Substitutions in a minibinder against an HTH-type transcriptional regulator from Emticicia

The binder covers a helical, largely hydrophobic surface of an HTH-type transcriptional regulator from Emticicia, where aliphatic and aromatic side chains lie among several charged ones. It is an 82-residue minibinder that initially meets this surface mostly through its helix 3, with some contacts from helix 2. All structures and outcomes described here are computed predictions, not measurements.

Target sequence: MKTEEIRQQFVQAWGVLGTSWGISRSMAQVHALLLLSKSEMSTEEVMEELKLSRGNVNMVLRDLVGWNLIYKQTKPGDRKEYFIAEHDIWQIAVRVITERKKREIMPAKQTVKMLMANATDTKDADQLHVKNMLSELNSFIEQMDTLSDLLLKAEKNALLKNVLKLMS

Starting binder sequence: DPIVDFVKFLAERSPNKELGDQAVKFAKAYVRFSEKIAQFEKDIEKEKKKDPEKVALLEMQKKQLSLGQFYLQMAILFLLRQ

Predicted structure:
């Protein structure tokens, strides 16, 4: 099997796997390509490797930078934009946790609280049922929010844990 | 349950028994979320042509359980890393 075929198979497989972590398939495929790269890649190189339009690639790269999964770099005398991925698996995990909290948990909390405020007629059996469902959903979202905060707090102590490993 | 059994296996090899026990509790919650997701899928199929607003709420509940499973997976990994 040729090296290029192995790379393409990894990119496709990572694309499927990445969606379980809450990113789009396109985001996961571009992220995989950058993870495999030993050096930064330009927008044009990503377009060529994945056979995607400039508009699509620009949007996906912007999203990946916004998730802090890749870094944008400029080179002196070169007008092209270059990108390189974070390679520390634990930093990748922390950034996914952080972004999903901001993008999914926080908006869901706000939406559910708004919907609960609108379901005010408790004498209507259908409205009461919806309000009870929203109350259960709100309680669950708060538990996830608490769990995400605990995970981020535990990671902040990683330096101390590394020092303790060396001493043991 | 294979997921719970696998996490118990890893927890027995963890140097911190309290964190390992907590990881097992999170694995059990993960399984319960899978059961609730399956129930929401059945409810969505029953309501699909009857009540689009109810289906939208059920889909939101299902999506939040799936997100909760992601955080339970991360919690298990971080607890067992210790």
């Amino acid at each position: 099997m040729k090296t290029e075929e192995i790379r393409q198979q990894f990119v496709q497989a990572w694309g499927v796997l990445g969606t379980s972590w809450g990113i789009s398939r396109s985001m996961a495929q571009v992220h995989a390509l950058l993870l495999l790269s030993k050096s930064e890649m330009s927008t044009e190189e990503v377009m060529e490797e994945l056979k995607l339009s400039r508009g699509n690639v620009n949007m996906v790269l912007r999203d990946l930078v916004g998730w802090n999964l890749i870094y944008k770099q400029t080179k002196p005398g070169d007008r092209k934009e270059y990108f390189i991925a974070e390679h520390d698996i634990w930093q990748i995990a922390v950034r996914v946790i952080t972004e999903r909290k901001k993008r999914e948990i926080m908006p869901a909390k706000q939406t559910v609280k708004m919907l609960m405020a609108n379901a005010t007629d408790t004498k209507d059996a259908d409205q009461l049922h919806v309000k009870n469902m929203l109350s259960e959903l709100n309680s669950f979202i708060e538990q996830m929010d608490t769990l995400s905060d605990l995970l981020l707090k535990a990671e902040k102590n990683a330096l101390l844990k590394n020092v303790l490993k060396l001493m043991s | 349950d294979p997921i719970v059994d696998f996490v118990k296996f890893l927890a027995e090899r963890s140097p911190n028994k309290e964190l390992g026990d907590q990881a097992v509790k999170f694995a059990k919650a993960y399984v319960r979320f899978s059961e609730k997701i399956a129930q929401f899928e059945k409810d969505i199929e029953k309501e699909k042509k009857k009540d689009p607003e109810k289906v939208a709420l059920l889909e939101m509940q299902k999506k939040q359980l799936s997100l909760g499973q992601f955080y339970l997976q991360m919690a298990i990994l971080f607890l067992l890393r210790q």

Each mutant is made from the running best, initially the starting design, and compared with it. All substitutions are in the binder.

(1) Leucine 58 to alanine, in helix 3, is predicted to be tolerated. Leu58 rests against target Met133, whereas the shorter alanine has no lasting partner. That hydrophobic contact appears dispensable, but removing it brings no gain, and the starting design remains the running best.

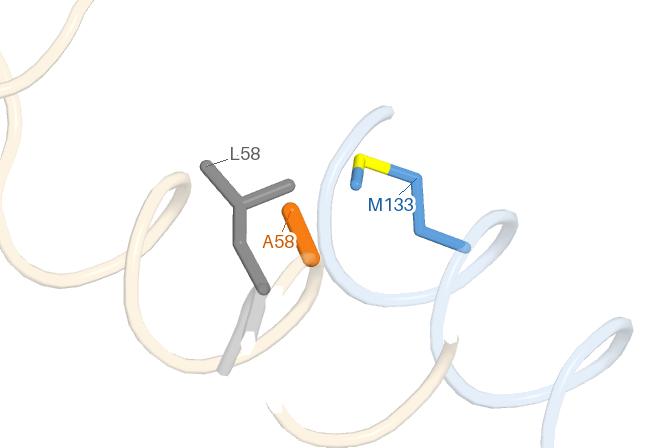
Leucine 58 to alanine beside target Met133, with the old side chain in gray, the new one in orange and the target residue in blue. Each close-up shows one of several predicted models, with close polar atoms joined by dashes; the description keeps to bonds found in a majority of the models.

(2) Leucine 57 to tyrosine, glutamine 64 to tryptophan and arginine 81 to tyrosine, all in helix 3, together score below the running best. Beforehand, Leu57 touches target Met133, Gln64 lies against target Leu137, Phe140, Ile141 and Met144, and Arg81 meets target Trp90 and forms a salt bridge with Glu155. The mutant cannot be placed reliably and is dropped. Added bulk or the lost charge could be responsible.

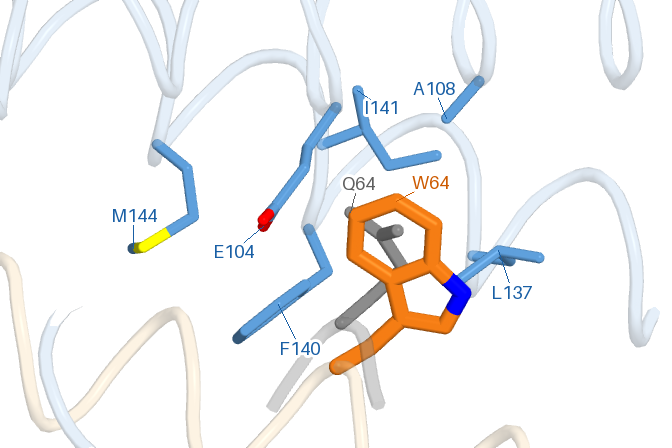
Glutamine 64 to tryptophan, with target Leu137, Phe140, Ile141 and Met144.

(3) Phenylalanine 33 to serine in helix 2, with lysine 63 to serine and methionine 74 to threonine in helix 3, is predicted to be damaging. The original residues respectively contact target Phe140, graze Glu104 and contact Ile97. Small polar replacements plausibly cover the hydrophobic sites poorly, although the mutant's placement is too uncertain to show this. None is kept.

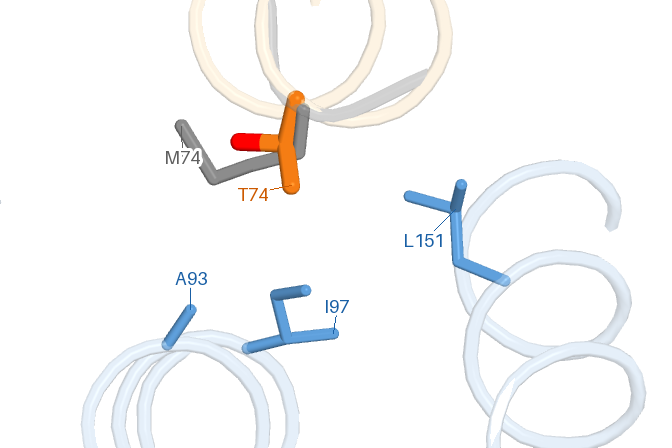
Methionine 74 to threonine, laid onto the earlier design's pose, with target Ala93, Ile97 and Leu151.

(4) With methionine 60 to phenylalanine, leucine 67 to tyrosine and leucine 72 to phenylalanine, all in helix 3, predicted affinity is lower. In the running best, Met60 meets target Leu137, Leu67 fits against target Arg100, Glu104 and Met144, and Leu72 just reaches target Leu147. One or more new rings may crowd the interface, but no dependable arrangement emerges to say which. The set is discarded.

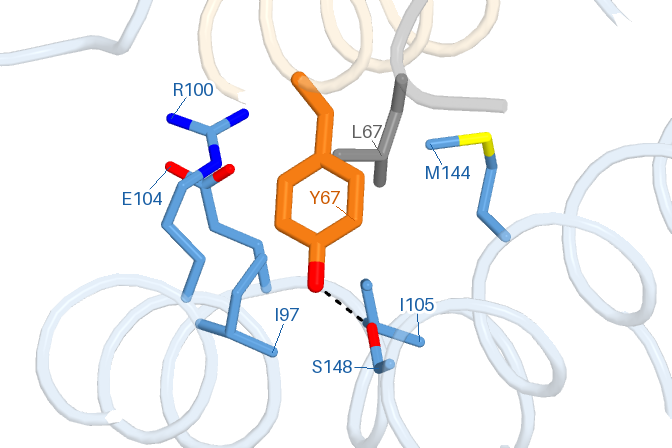
Leucine 67 to tyrosine, with target Arg100, Glu104, Ile105 and Met144.

(5) Phenylalanine 26 to tyrosine and tyrosine 30 to phenylalanine in helix 2, with lysine 63 to arginine in helix 3, leave predicted affinity about the same. The ring at 26 exchanges target Leu147 for Leu164, position 30 has no stable contact in either form, and position 63 loses a marginal one with target Glu104. These conservative changes seem to spare the main interface, and the starting design stays.

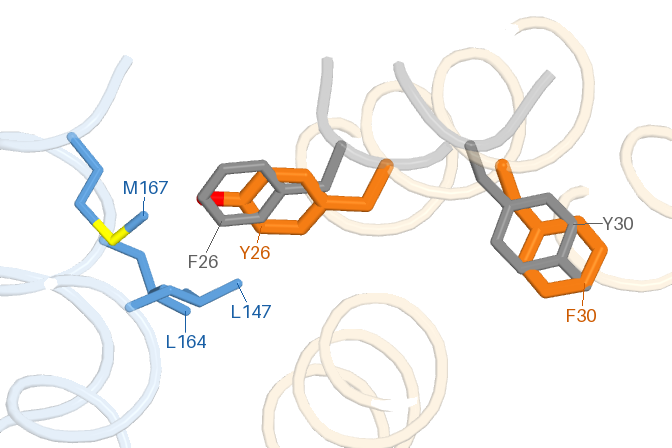
Phenylalanine 26 to tyrosine and tyrosine 30 to phenylalanine, with target Leu147, Leu164 and Met167.

(6) Phenylalanine 33 to leucine in helix 2, with tyrosine 71 to phenylalanine and leucine 72 to phenylalanine in helix 3, is predicted to be advantageous. Leu33 still touches target Phe140. Position 71 gives up hydrogen bonds to the target backbone at Ile97 and Lys101, keeps its packing against Ile97, Ile105, Leu147 and Ser148, and adds Met144. Phe72 engages target Met144 and Leu147, where leucine only grazes the latter, and binder Gln61 gains target Met133. Fuller hydrophobic packing may outweigh the lost hydrogen bonds. This mutant becomes the running best.

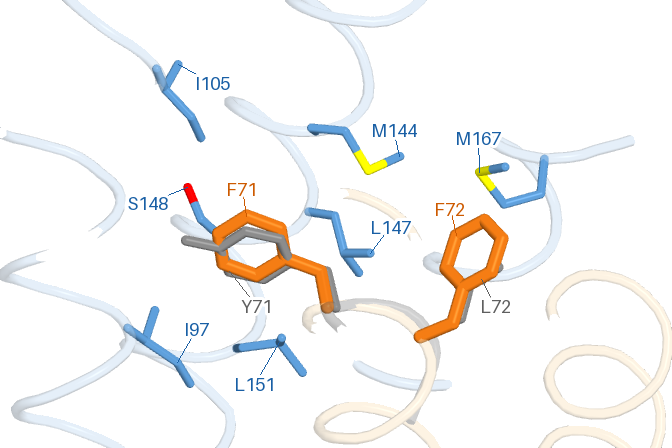
Tyrosine 71 to phenylalanine and leucine 72 to phenylalanine, with target Ile97, Ile105, Met144 and Leu147.

(7) Leucine 33 to phenylalanine, a reversion in helix 2, scores below the running best. Both side chains contact target Phe140, but with the ring present, binder Gln61 loses target Met133. Leucine appears to fit this particular arrangement better and is retained.

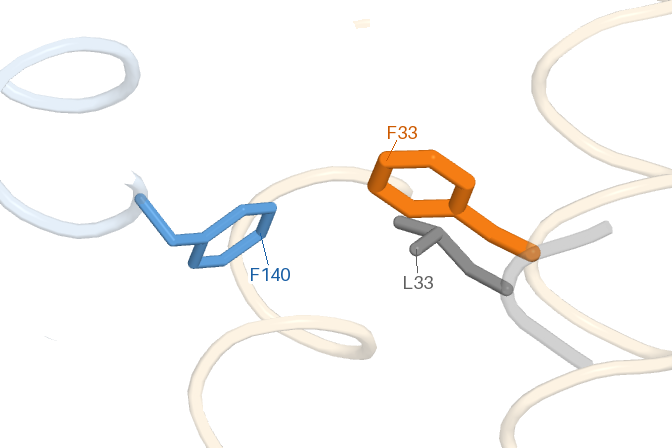
Leucine 33 to phenylalanine beside target Phe140.

(8) Lysine 25 to glutamate, in helix 2, is predicted to be tolerated. Neither residue engages the target consistently, which probably explains why reversing the charge matters little. Binder Gln61 loses target Met133 here too, so that loss alone is unlikely to explain mutant 7. The running best is unchanged.

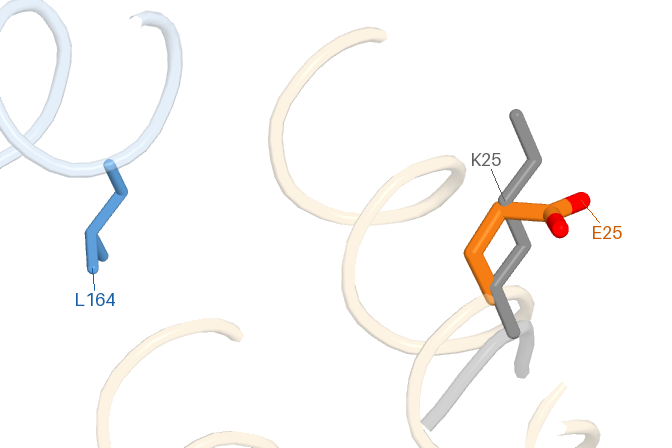
Lysine 25 to glutamate, with target Leu164.

(9) Glutamine 22 to arginine, in helix 2, scores level with the running best and is not adopted. Glutamine only brushes target Leu164, and arginine finds no regular partner, suggesting that the position contributes little in this pose.

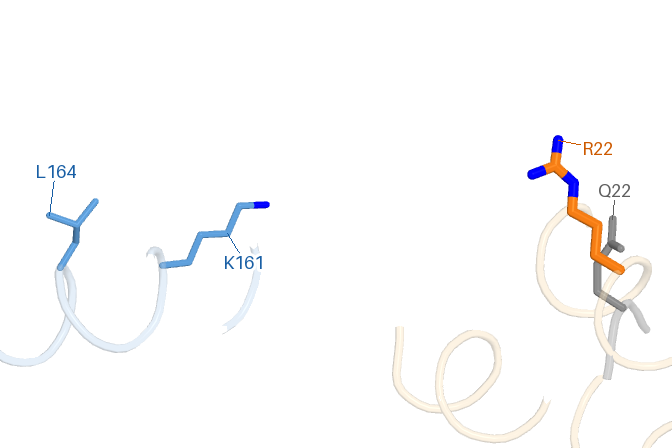
Glutamine 22 to arginine, with target Lys161 and Leu164.

(10) With phenylalanine 26 to tryptophan in helix 2, and phenylalanine 78 to valine and leucine 79 to methionine in helix 3, predicted affinity is far lower. In the running best, Phe26 touches target Leu164, Leu79 touches target Leu160, and Phe78 sits among target Trp90, Ala93, Ile97 and Leu151. Valine might underfill that pocket, but the mutant has no reliable pose and the other substitutions may contribute. All are dropped.

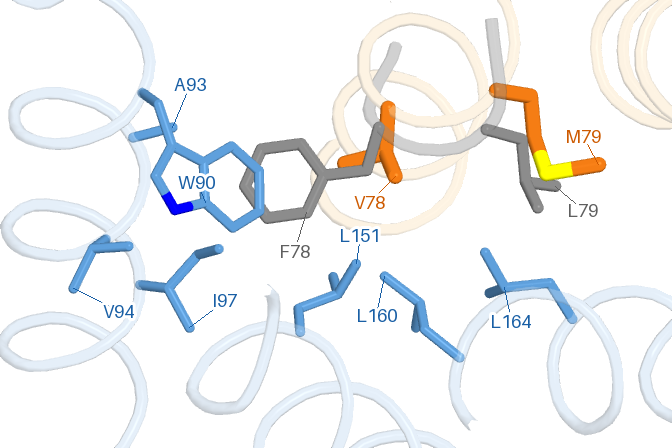
Phenylalanine 78 to valine and leucine 79 to methionine, with target Trp90, Ile97, Leu151 and Leu160.

(11) Glutamine 64 to tyrosine, in helix 3, scores above the running best. Tyrosine keeps target Leu137 and Ile141, leaves Phe140, and reaches Ala108 and Val112. Binder Met60 moves from target Leu137 to Leu115, and binder Ala75 gains target Leu147. The ring probably suits this nonpolar patch better than an amide does, which need not hold for the bulkier tryptophan of mutant 2. Tyr64 is carried forward.

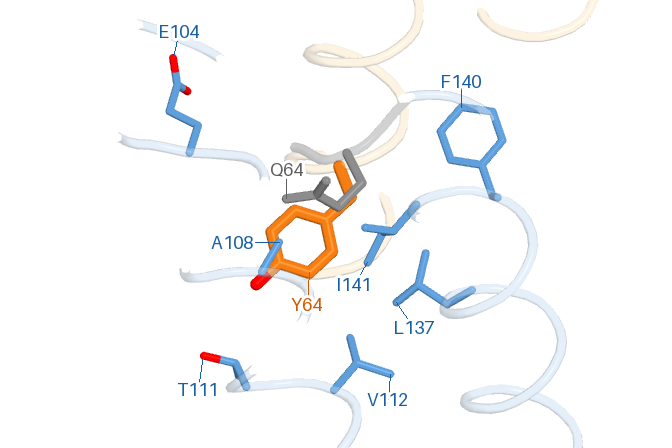
Glutamine 64 to tyrosine, with target Ala108, Val112, Leu137 and Ile141.

(12) Tyrosine 30 to phenylalanine, in helix 2, is predicted to be damaging. Neither ring holds a steady target contact, while binder Glu18 gains a salt bridge to target Lys165 and binder Leu79 gains target Leu164. These contacts do not explain the decline. The substitution is tolerated within mutant 5, so its effect may depend on context. Tyr30 stays.

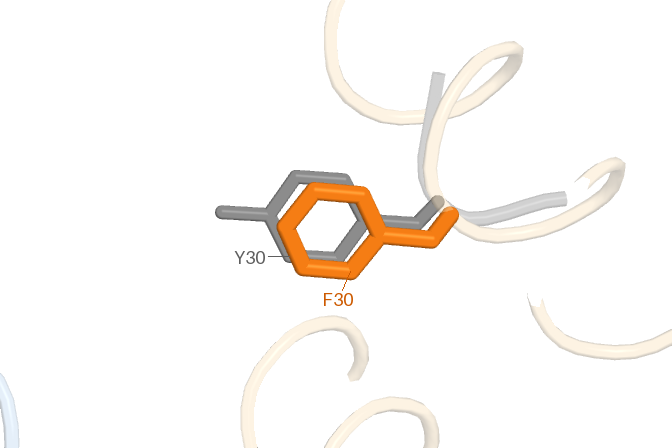
Tyrosine 30 to phenylalanine, with no target residue near enough to be drawn.

(13) For phenylalanine 70 to methionine, in helix 3, predicted affinity is much lower. Phe70 nestles among target Trp21, Val96, Ile97 and Arg100, and with methionine the binder can no longer be positioned with confidence. Hydrophobicity alone seems insufficient here, as a flexible chain probably cannot replace the broad, rigid ring. Phe70 is retained.

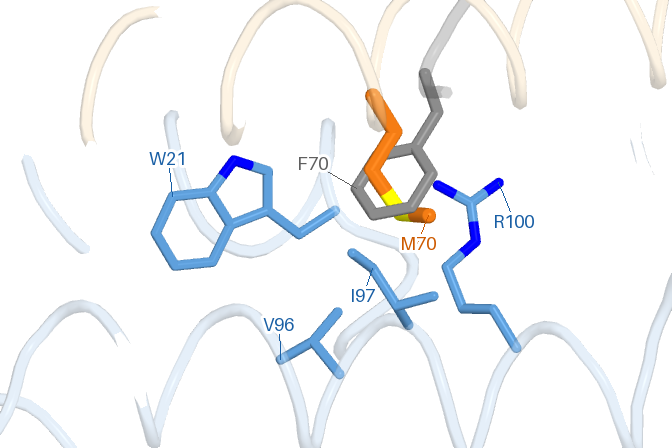
Phenylalanine 70 to methionine, with target Trp21, Val96, Ile97 and Arg100.

(14) Leucine 33 to phenylalanine and isoleucine 37 to threonine in helix 2, with glutamine 61 to alanine in helix 3, are predicted to be advantageous. The pose shifts, and position 33 extends from target Phe140 alone to Met133, Glu136 and Leu137 as well. Thr37 and Ala61 both skim target Met133, which previously meets Gln61 but not Ile37. Binder Glu18 and Leu19 gain target Leu150, and Glu18 forms a salt bridge with target Lys153. Binder Tyr64, Leu67 and Phe72 lose target Val112, Ile105 and Met144, respectively. Since Phe33 alone is unfavorable in mutant 7, the smaller neighbors may make room for it, although Tyr64 is also new since then. This mutant becomes the running best.

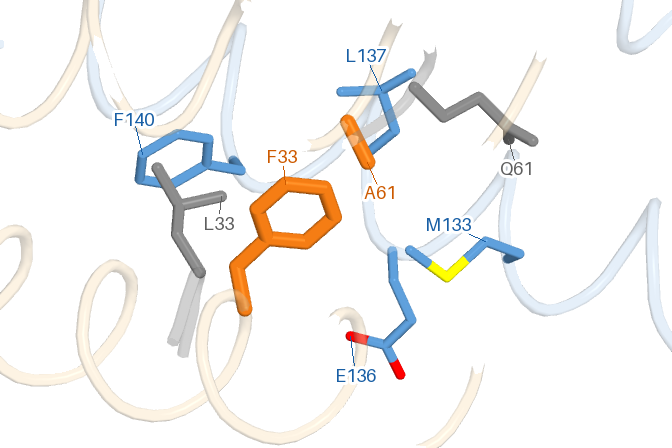
Leucine 33 to phenylalanine and glutamine 61 to alanine, with the old binder laid onto the new pose beside target Met133, Glu136, Leu137 and Phe140.

(15) With glutamine 73 to histidine, in helix 3, predicted affinity is higher. Glutamine has no persistent partner, whereas histidine both lies against target Trp21 and hydrogen-bonds to it. A compact polar ring is well suited to doing both, which likely accounts for the gain. His73 is carried forward.

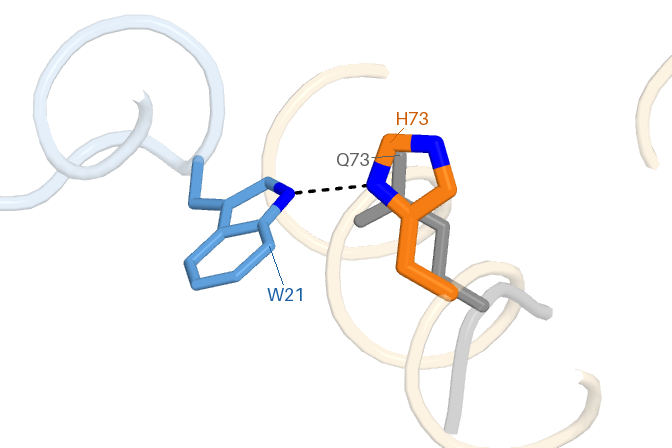
Glutamine 73 to histidine beside target Trp21.

(16) Methionine 74 to tryptophan, in helix 3, scores below the running best. Tryptophan keeps target Trp21 and Ile97 and adds Trp90 and Ala93, while binder Phe71 gains target Leu151. However, binder His73 loses its hydrogen bond and packing with target Trp21, and binder Phe78 trades target Ala93 for Glu155. The large indole appears to make its contacts at its neighbors' expense, and Met74 stays.

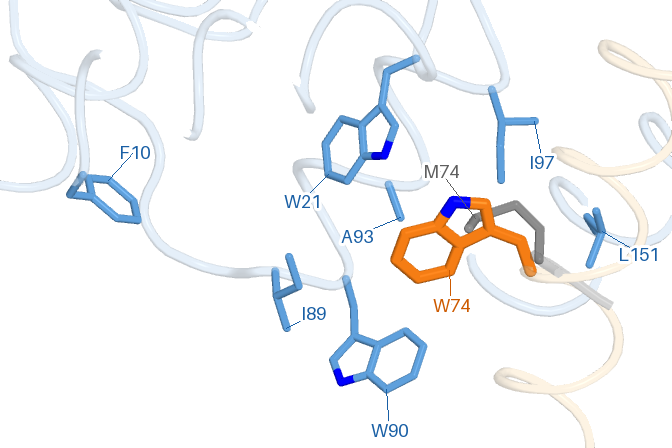
Methionine 74 to tryptophan, with target Trp21, Trp90, Ala93 and Ile97.

(17) Leucine 19 to phenylalanine in helix 2, with lysine 54 to arginine and histidine 73 to lysine in helix 3, is predicted to be damaging. Phe19 adds target Leu147 to Leu150 and Leu151. Arg54 preserves lysine's contacts with target Asp126, His129 and Val130, including the salt bridge and hydrogen bond. Lys73 loses target Trp21, as does binder Met74, and among other changes binder Gln22 loses a hydrogen bond to the backbone of target Gln143. Release of Trp21 is a plausible cause, though it is not isolated. None is kept.

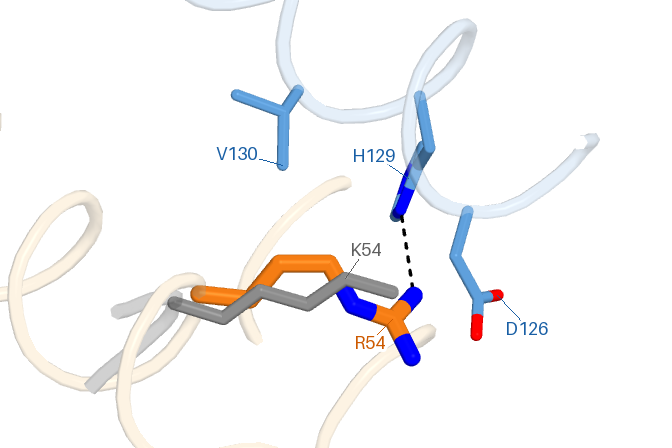
Lysine 54 to arginine, with target Asp126, His129 and Val130.

(18) Glutamine 69 to glycine, in helix 3, gives lower predicted affinity. Gln69 makes only glancing contact with target Ser20 and Trp21, and glycine makes none that lasts. Binder His73 also loses target Trp21, and binder Phe78 loses target Ala93. Glycine favors helices poorly and may loosen this segment, so the effect could be indirect. Gln69 is retained.

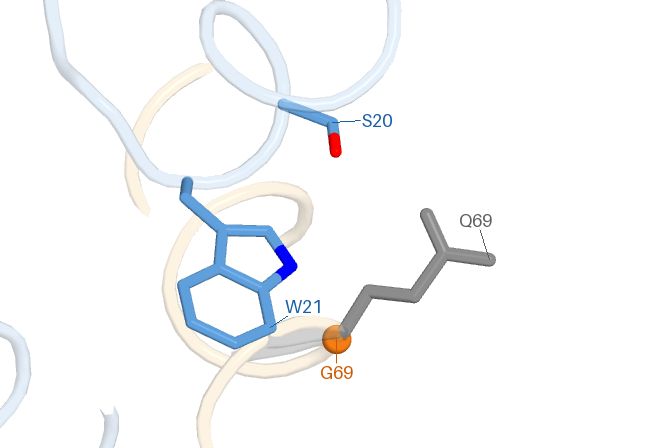
Glutamine 69 to glycine, with target Ser20 and Trp21.

The overall best is mutant 15, which scores far above the starting design and has a confidently predicted interface. It differs from the start by Thr37, Ala61, Tyr64, Phe71, Phe72 and His73, with position 33 back at phenylalanine.

Final binder sequence: DPIVDFVKFLAERSPNKELGDQAVKFAKAYVRFSEKTAQFEKDIEKEKKKDPEKVALLEMAKKYLSLGQFFFHMAILFLLRQ

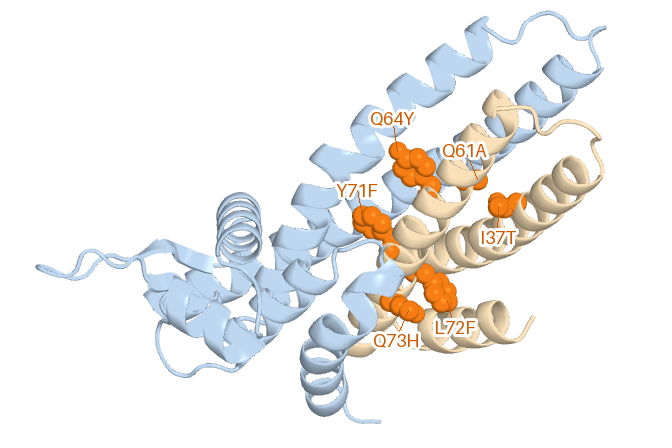
The whole final complex, with the target in pale blue, the binder in pale orange and the side chains that differ from the start as orange spheres.

Against this target, the predictions favor a hydrophobic, ring-rich face on binder helix 3. Single substitutions support phenylalanine at 70 against target Trp21, Val96 and Ile97, tyrosine at 64 against target Ala108 and Leu137, histidine at 73 bonded to target Trp21, and methionine over tryptophan at 74. Phenylalanines at 71 and 78, both contacting target Ile97, are supported only by combined substitutions. On binder helix 2, Leu19, Phe26 and Phe33 extend the nonpolar cover, with the preferred size at 33 depending on its surroundings. Binder Glu18, Arg32, Lys54 and Arg81 form modelled salt bridges with target Lys153, Glu136, Asp126 and Glu155, respectively, although none is tested alone.

The predictions disfavor removing the ring at 70, placing glycine at 69, replacing Tyr30 with phenylalanine on its own, and adding bulk that separates binder His73 from target Trp21. Larger side chains appear to help where they fill available space while leaving the important neighboring contacts intact.